# Nanobody mutations at a helix and strand site of an ABM domain

A lysine stands among leucines, a phenylalanine and acidic residues on a helical face of the target, an ABM domain-containing protein from Gammaproteobacteria. This face and an adjoining strand formed the site for a 125-residue nanobody. All structures and binding effects described here were predicted by computation, and none was measured.

Target sequence: MIHLIAEIKAASGCEAALEALLKGLLEPTREENGCCQYELFADQQIPGLYIMQEIWCSQETLDQHLVSEHFNHFKLESDRLELVEYVQLRPMNFIG

Starting nanobody: EVQLVESGGGVVQPGGSLRLSCAASGFSSRYYISYWYRQAAGIERELIASIIGPDETNYVDSVKGRFTISRDNSENTMYLQMNSLRAEDTGLYYCAKLVLEKNPTNGPRLLQVYWGQGTLVTVSS

The predicted pose of the binder on its target:
Amino acid sequence: MIHLIAEIKAASGCEAALEALLKGLLEPTREENGCCQYELFADQQIPGLYIMQEIWCSQETLDQHLVSEHFNHFKLESDRLELVEYVQLRPMNFIG
Amino acid sequence: EVQLVESGGGVVQPGGSLRLSCAASGFSSRYYISYWYRQAAGIERELIASIIGPDETNYVDSVKGRFTISRDNSENTMYLQMNSLRAEDTGLYYCAKLVLEKNPTNGPRLLQVYWGQGTLVTVSS
């Protein structure tokens, strides 16, 4: 089991566009064989700050997600439109 | 400064072969995926091949059996061997790398994508 917390911060003025692209990832990602959890959260106080909470069955299944058509579409569009200020990735251990 | 530079593009007849190179410099990455994309005139850039680690490769259906992605032992240069080229393979070919980098603020690591400038492949009879 791979547990990930991805923090994604929208560039100023790009919050709605980034949110739409992130929402577009949800269904295709959840349909992947190795996706155990894929949930999107928006911070209540900081506009454009999102968390993707992810659980993958194995490193191999996460690797397949990162080469999937829907993930790469997201990366291409977010780069083209300069939607993202940063992405921080935190691998986690489940403890409770 | 991280830079990716593609080379090896050119003009070739249908059925011919080319080998593209992607030279990386300024990299201190620890975990990354390398990609090849192509862009034909008037359409979006599409992922065609990827490599994770030393030999885990993935291809889209339109290039399977014709294209081979690889990299050298130092992991500073990756390649795309393109065989049995067709007119529809014409386009700009870009390499890209997904890396987990040290955060300059000493916070959690940054997930970054780097792109090359592209090398032109033209397949014409």
């Amino acid at each position: 089991m791979i547990h990930l917390i991805a923090e994604i911060k929208a560039a100023s003025g790009c919050e709605a566009a980034l949110e739409a692209l992130l929402k577009g990832l949800l269904e295709p990602t959840r349909e992947e064989n190795g996706c155990c959890q894929y949930e999107l959260f928006a911070d209540q106080q900081i506009p454009g700050l999102y968390i993707m909470q992810e659980i993958w069955c194995s490193q191999e299944t996460l690797d397949q997600h990162l080469v999937s058509e829907h993930f790469n579409h997201f990366k291409l569009e977010s780069d083209r439109l300069e939607l993202v200020e940063y992405v921080q990735l935190r691998p986690m251990n489940f403890i409770g | 400064e991280v830079q990716l530079v593609e080379s090896g593009g050119g003009v070739v007849q249908p059925g011919g072969s080319l080998r593209l190179s992607c030279a990386a410099s300024g990299f201190s990455s620890r975990y990354y995926i390398s990609y090849w994309y192509r862009q034909a005139a008037g359409i979006e850039r599409e992922l065609i091949a990827s490599i994770i680690g030393p030999d885990e490769t993935n291809y889209v259906d339109s290039v399977k059996g014709r294209f081979t992605i690889s990299r050298d032992n130092s992991e500073n240069t990756m390649y795309l061997q393109m065989n049995s080229l067709r007119a529809e393979d014409t386009g700009l070919y870009y390499c890209a790398k997904l890396v987990l980098e040290k955060n300059p603020t000493n916070g959690p690591r940054l997930l970054q994508v780097y792109w090359g400038q592209g090398t032109l492949v033209t397949v014409s009879s």

Residues are numbered sequentially along each chain, not by an antibody scheme. At the start, the binder's CDR1 and CDR2 loops covered target Leu66 and Val67, and its framework met target Asn72 and Leu76. CDR3 paired with the strand and reached the lysine, target Lys75. Each mutant was made from, and compared with, the best design so far, called the template.

## CDR3 at the lysine and the strand

Binder Val113, which rested against target Lys75, was mutated to Asp. Predicted binding was stronger, and the mutant became the template. The aspartate kept the contact and added a salt bridge, suggesting that a small polar side chain suited the charged lysine better than a hydrocarbon did.

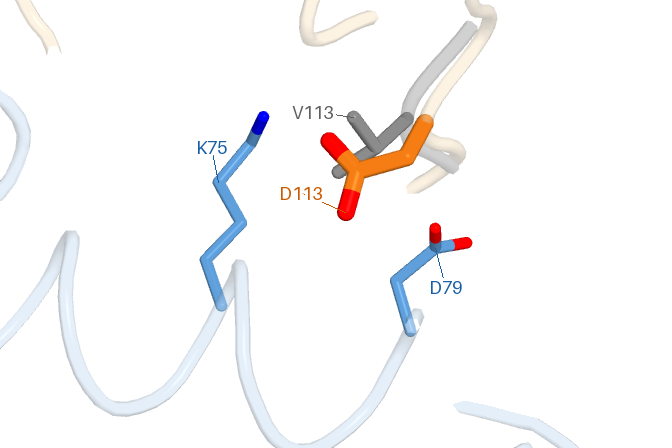
Val113 to Asp beside target Lys75 and Asp79, with the old side chain in gray, the new one in orange and target residues in blue. These views use one predicted model apiece and draw its polar contacts as dashes; the text counts only contacts that most of the models share.

Pro108 to Tyr altered a CDR3 residue lying against target Gln88 and Arg90. This strengthened predicted binding and was carried forward with Asp113. The tyrosine touched the same partners, while binder Asn103 and Asn106 gained hydrogen bonds to target Gln88. The loop may have settled better on the strand, although binder Glu56 also came near the like charge of target Glu60.

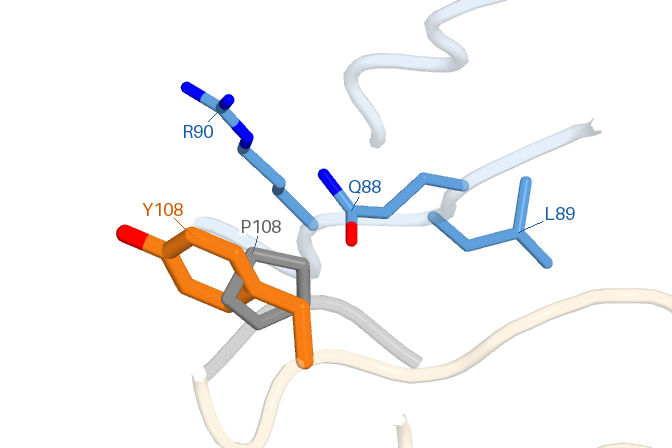
Pro108 to Tyr, with target Gln88, Leu89 and Arg90.

Binder Asp113, the salt-bridge partner of target Lys75, was changed to Ile. Predicted binding was far weaker, and the template kept its aspartate. The mutant could not be placed reliably on the target. A larger, wholly nonpolar side chain was probably a poor neighbor for the lysine's amino group.

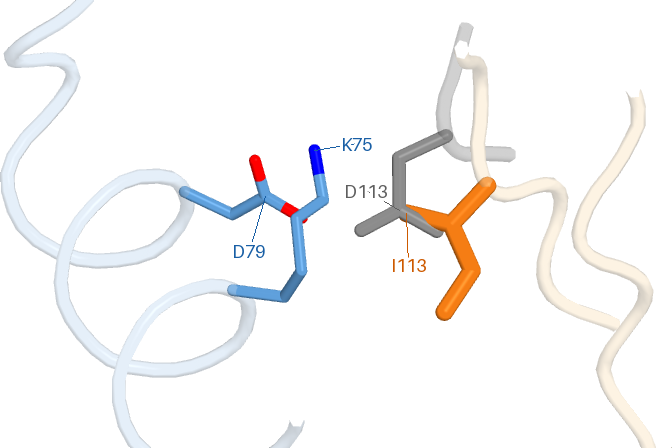
Asp113 to Ile near target Lys75 and Asp79.

## The strand and the CDR2 edge

One mutant combined Asn58 to Leu with Leu111 to Val. In CDR2, Asn58 had grazed target Gln64 and Val67. In CDR3, Leu111 had shared a backbone hydrogen bond with target Val87 and lain against both Val87 and Leu89. The pair greatly weakened predicted binding, and no credible complex emerged. The shorter valine may have covered the strand poorly, but neither mutation was tested alone.

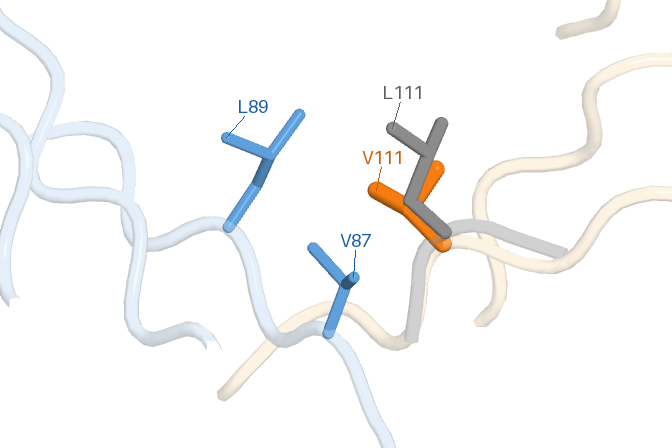
Leu111 to Val, with target Val87 and Leu89.

Asn103 to Ser shortened a CDR3 residue that was hydrogen-bonded to target Gln88. The mutant was predicted to bind more weakly than the template. Serine made only marginal contact with the glutamine, presumably because its hydroxyl lacked the reach to preserve the bond.

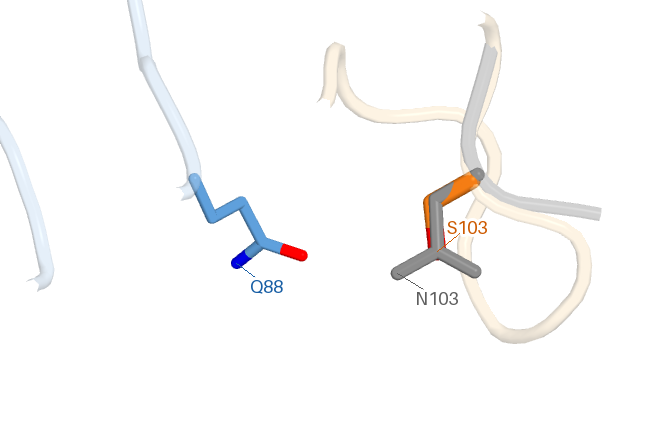
Asn103 to Ser next to target Gln88.

## The hydrophobic patch around target Leu66

In CDR1, Ile33 sat on target Leu66 and Val67 and was mutated to Leu. Predicted binding fell sharply. The leucine retained only the Leu66 contact, while binder Tyr37 gained packing against target Asn72. Leucine and isoleucine are isomers, so the loss probably reflected shape, since isoleucine branches closer to the backbone.

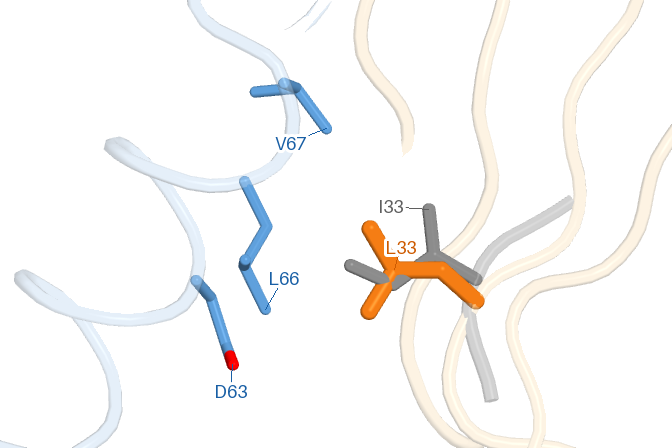
Ile33 to Leu, with target Asp63, Leu66 and Val67.

Leu98 to Phe placed a ring where CDR3 met target Leu66 and Phe71. The result was much weaker predicted binding. Phenylalanine touched both partners, but binder Ile33 lost target Val67, and binder Glu56 no longer lay near target Glu60. The extra bulk may have shifted the neighboring loops on the helical face.

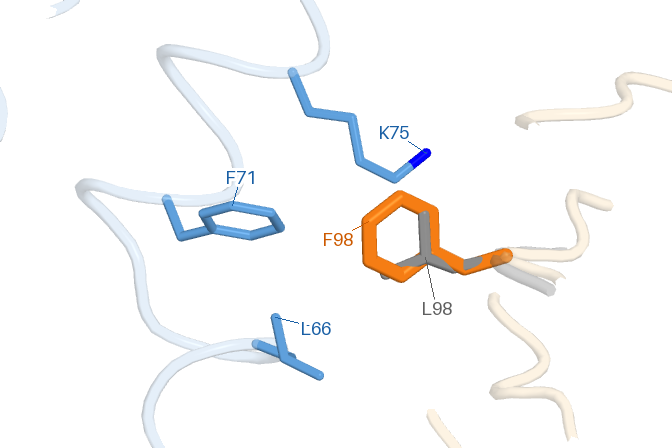
Leu98 to Phe among target Leu66, Phe71 and Lys75.

## The strand pairing and the helical face

Binder Arg109, joined to target Leu89 by a hydrogen bond between backbones, was replaced with Phe. Predicted binding was about the same, so the template kept arginine. The bond persisted, and the ring reached target Pro91, a contact that apparently brought little net benefit.

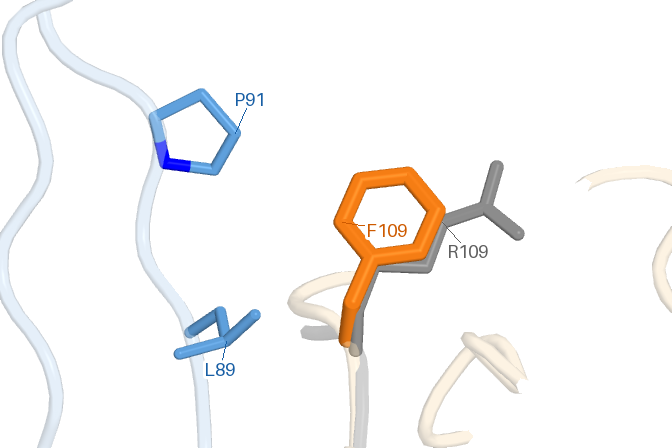
Arg109 to Phe, with target Leu89 and Pro91.

Tyr35 to Trp and Leu111 to Trp were introduced together. In CDR1, Tyr35 had hydrogen-bonded to the backbone of target Leu66 and touched target Val67 and Lys75, while binder Leu111 had lain along target Val87 and Leu89. Predicted binding became far weaker, with no dependable arrangement of the two proteins. Either large indole could have crowded the interface, and their effects could not be separated.

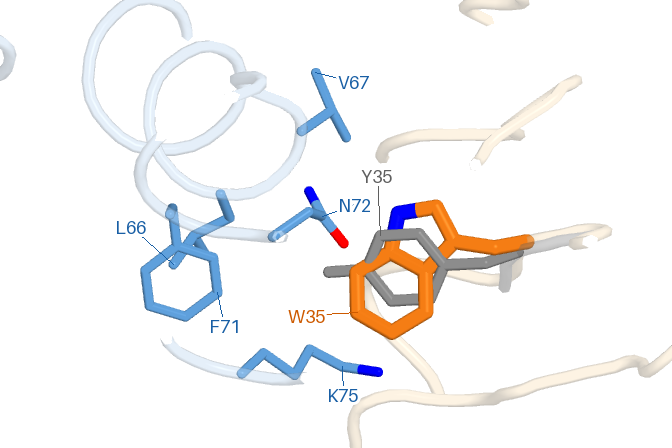
Tyr35 to Trp, laid onto the template's pose, with target Leu66, Val67, Phe71, Asn72 and Lys75.

Arg109 to Met put a flexible, neutral side chain at the binder position paired with target Leu89. Predicted binding hardly moved, and the mutation was not kept. The backbone hydrogen bond remained, which suggested that the positive charge was dispensable.

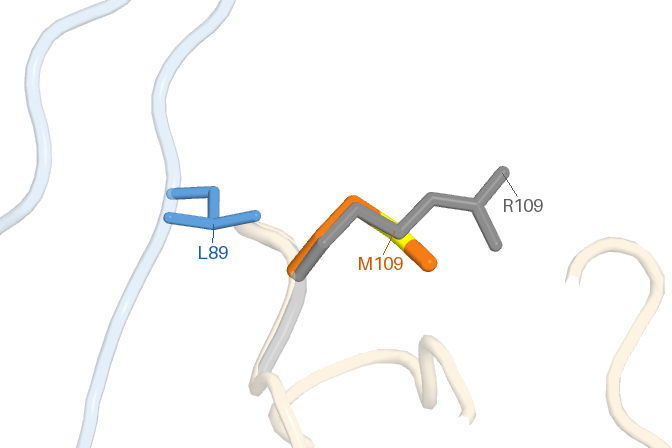
Arg109 to Met beside target Leu89.

Binder Tyr35 was next mutated to Glu, replacing the phenol that bonded to the backbone of target Leu66 and leaned on target Val67 and Lys75. Predicted binding weakened. Glutamate formed a salt bridge with the lysine but lost the tyrosine's other interactions. Elsewhere, binder Leu47 gained contact with target Val67, and binder Trp115 lost its packing against target Asp79. The new charge pair seemingly could not repay the loss of the ring and its hydrogen bond.

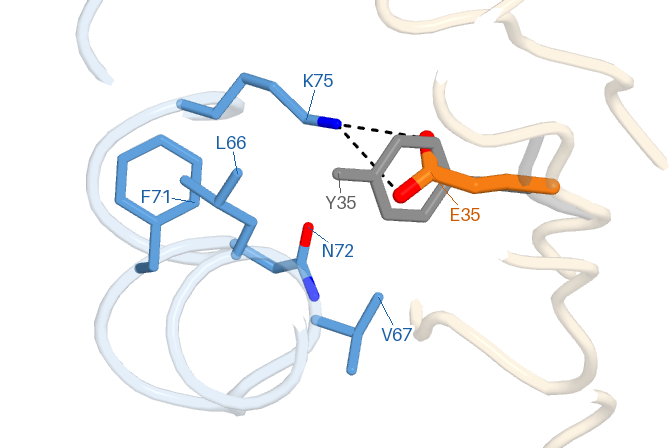
Tyr35 to Glu, with target Leu66, Val67, Phe71, Asn72 and Lys75.

Arg109 to Tyr again varied the binder's backbone partner for target Leu89. Mutant and template were similar in predicted binding, and the template stood. Like phenylalanine, tyrosine kept the bond and touched target Pro91. This position therefore appeared to contribute mainly through its backbone.

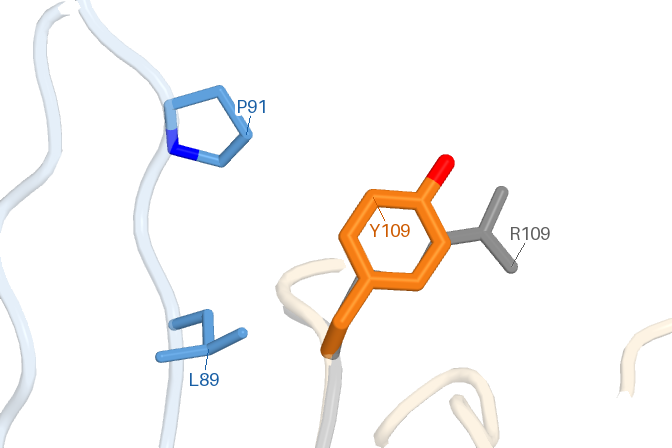
Arg109 to Tyr near target Leu89 and Pro91.

Ile33 to Trp enlarged the CDR1 residue covering target Leu66 and Val67. Binding was predicted to be far weaker, and the model gave no trustworthy placement. Together with the leucine result, this pointed to a closely fitted space with little room for an indole.

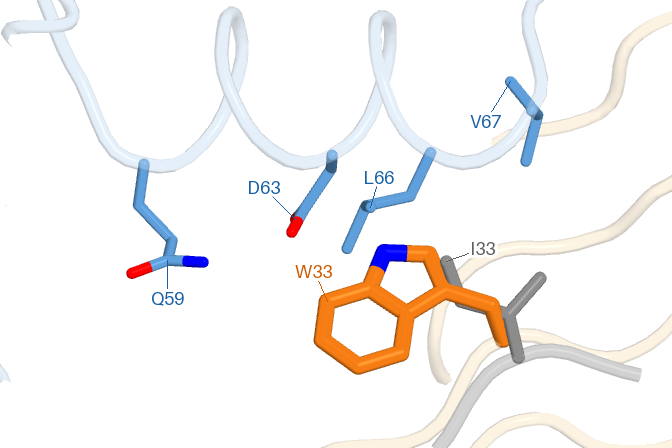
Ile33 to Trp, with target Gln59, Asp63, Leu66 and Val67.

## Around target Gln88

Binder Leu110, which lay against target Gln88, was mutated to Phe. Predicted binding dropped steeply. The ring only brushed target Val87, binder Asn103 and Asn106 lost their hydrogen bonds to the glutamine, and binder Tyr35 lost its packing against target Lys75. The leucine probably helped to hold CDR3 in a shape that supported those contacts.

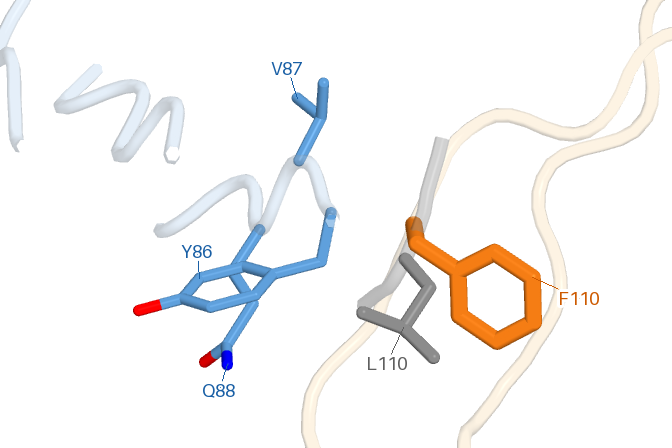
Leu110 to Phe alongside target Tyr86, Val87 and Gln88.

Ala96 to Trp was paired with Tyr108 to Asp, both in CDR3. The alanine had been just within reach of target Lys75, and the tyrosine had covered target Gln88 and Arg90. This mutant had much weaker predicted binding and no reliable modelled complex. Crowding at position 96 and loss of ring packing at position 108 were both plausible causes, but neither was isolated.

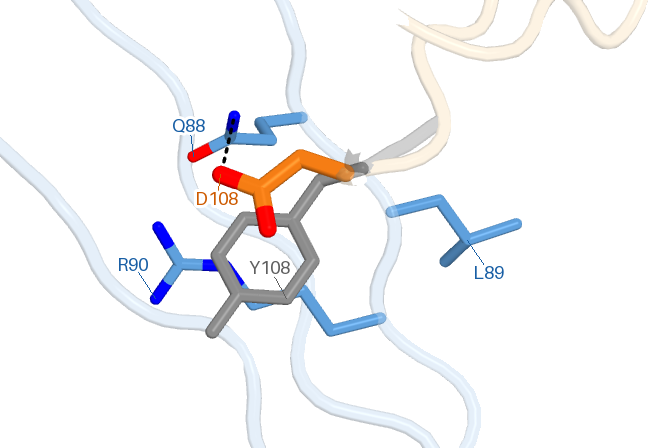
Tyr108 to Asp, with target Gln88, Leu89 and Arg90.

Another mutant joined Ile52 to Gly with Leu110 to Tyr. Binder Ile52 had rested on target Asp63 and Val67, and binder Leu110 on target Gln88. Predicted binding was far weaker, and the nanobody's position was left uncertain. The tyrosine may have disturbed CDR3 as phenylalanine appeared to, although removing a packing side chain from CDR2 could also have been responsible.

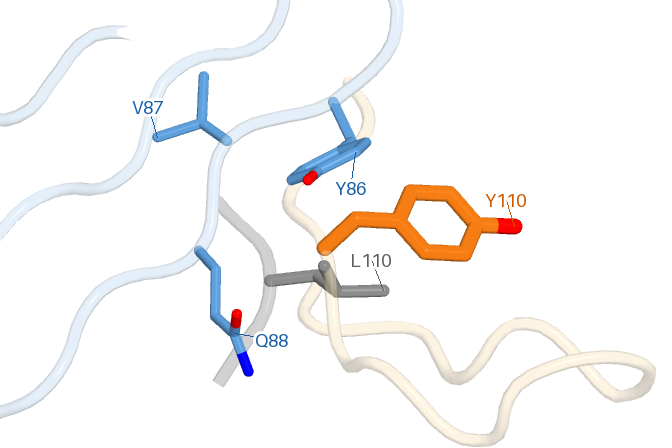
Leu110 to Tyr, with target Tyr86, Val87 and Gln88.

## The helical face from target Val67 to Lys75

Ile33 to Val trimmed one carbon from the binder side chain on target Leu66 and Val67. Predicted binding was essentially unchanged, and isoleucine was retained. Valine touched only Leu66, and binder Glu56 was no longer close to target Glu60. Leucine had lost the same Val67 contact and fared far worse, so the important feature was probably a compact side chain branched at the beta carbon.

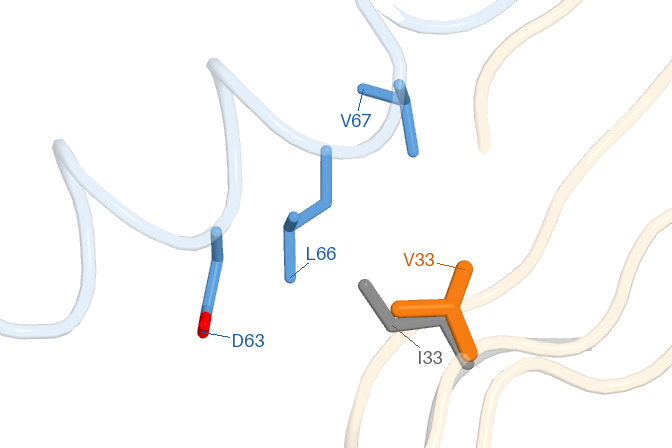
Ile33 to Val beside target Asp63, Leu66 and Val67.

Binder Asn58, in glancing contact with target Gln64 and Val67, was changed to Phe. There was no clear difference in predicted binding, and the template stayed as it was. The ring and binder Leu47 both settled against target Val67, while binder Ile33 and Ile52 lost contact with it. The gains and losses may have cancelled.

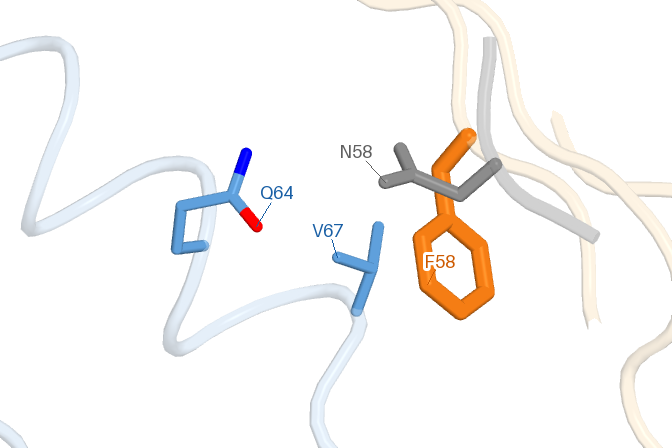
Asn58 to Phe, with target Gln64 and Val67.

Gly107 to Ser and Asp113 to Thr were made together in CDR3. The glycine had no persistent target contact, whereas the aspartate lay against target Lys75 and formed a salt bridge with it. Predicted binding grew stronger, and both mutations entered the template. Serine likewise found no steady partner, and threonine stayed against the lysine without a salt bridge. The contacts did not explain the gain, and neither mutation could be credited alone, but a negative charge at position 113 was evidently not essential in this mutant.

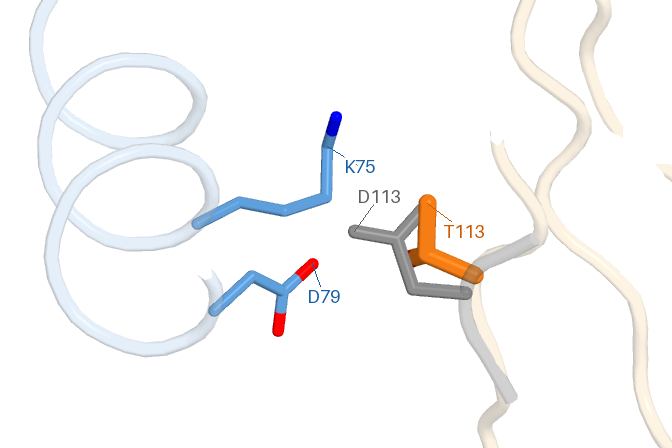
Asp113 to Thr near target Lys75 and Asp79.

## The whole interface

The best design carried Gly107 to Ser, Pro108 to Tyr and Val113 to Thr relative to the start. Its predicted binding was far stronger than that of the starting nanobody, and its interface was modelled with moderate confidence.

Final nanobody: EVQLVESGGGVVQPGGSLRLSCAASGFSSRYYISYWYRQAAGIERELIASIIGPDETNYVDSVKGRFTISRDNSENTMYLQMNSLRAEDTGLYYCAKLVLEKNPTNSYRLLQTYWGQGTLVTVSS

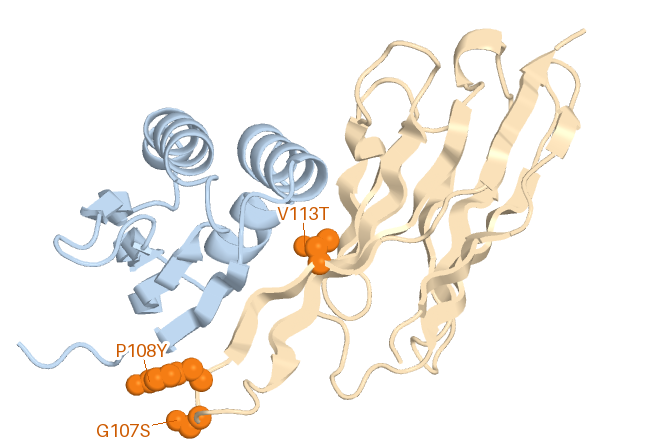
The final complex, with the target in pale blue, the binder in pale orange and the side chains that differ from the start as orange spheres.

On the helical face, the predictions favored closely fitted hydrophobic residues over target Leu66, with Ile or Val at binder position 33 and Leu at 98. They also favored binder Tyr35, which combined packing with a hydrogen bond to the target backbone. Beside target Lys75, the better designs had a small polar residue, Asp or Thr, at position 113. Binder Tyr32, Tyr37 and Trp115 supplied further hydrogen bonds and packing in the final model, although none was varied.

Along the strand, the favored designs paired the backbones of binder residues 109 and 111 with target Leu89 and Val87, and kept Leu at 111. They surrounded target Gln88 with hydrogen bonds from binder Asn103 and Asn106 and packing from binder Tyr108 and Leu110. Position 109 accepted every side chain tried, and position 58 tolerated Phe.

The predictions argued against Leu or Trp at binder position 33, Phe at 98 or 110, Glu at 35, Ser at 103 and Ile at 113. Overall, they favored preserving shape and hydrogen bonds over adding bulk at positions that were already closely packed.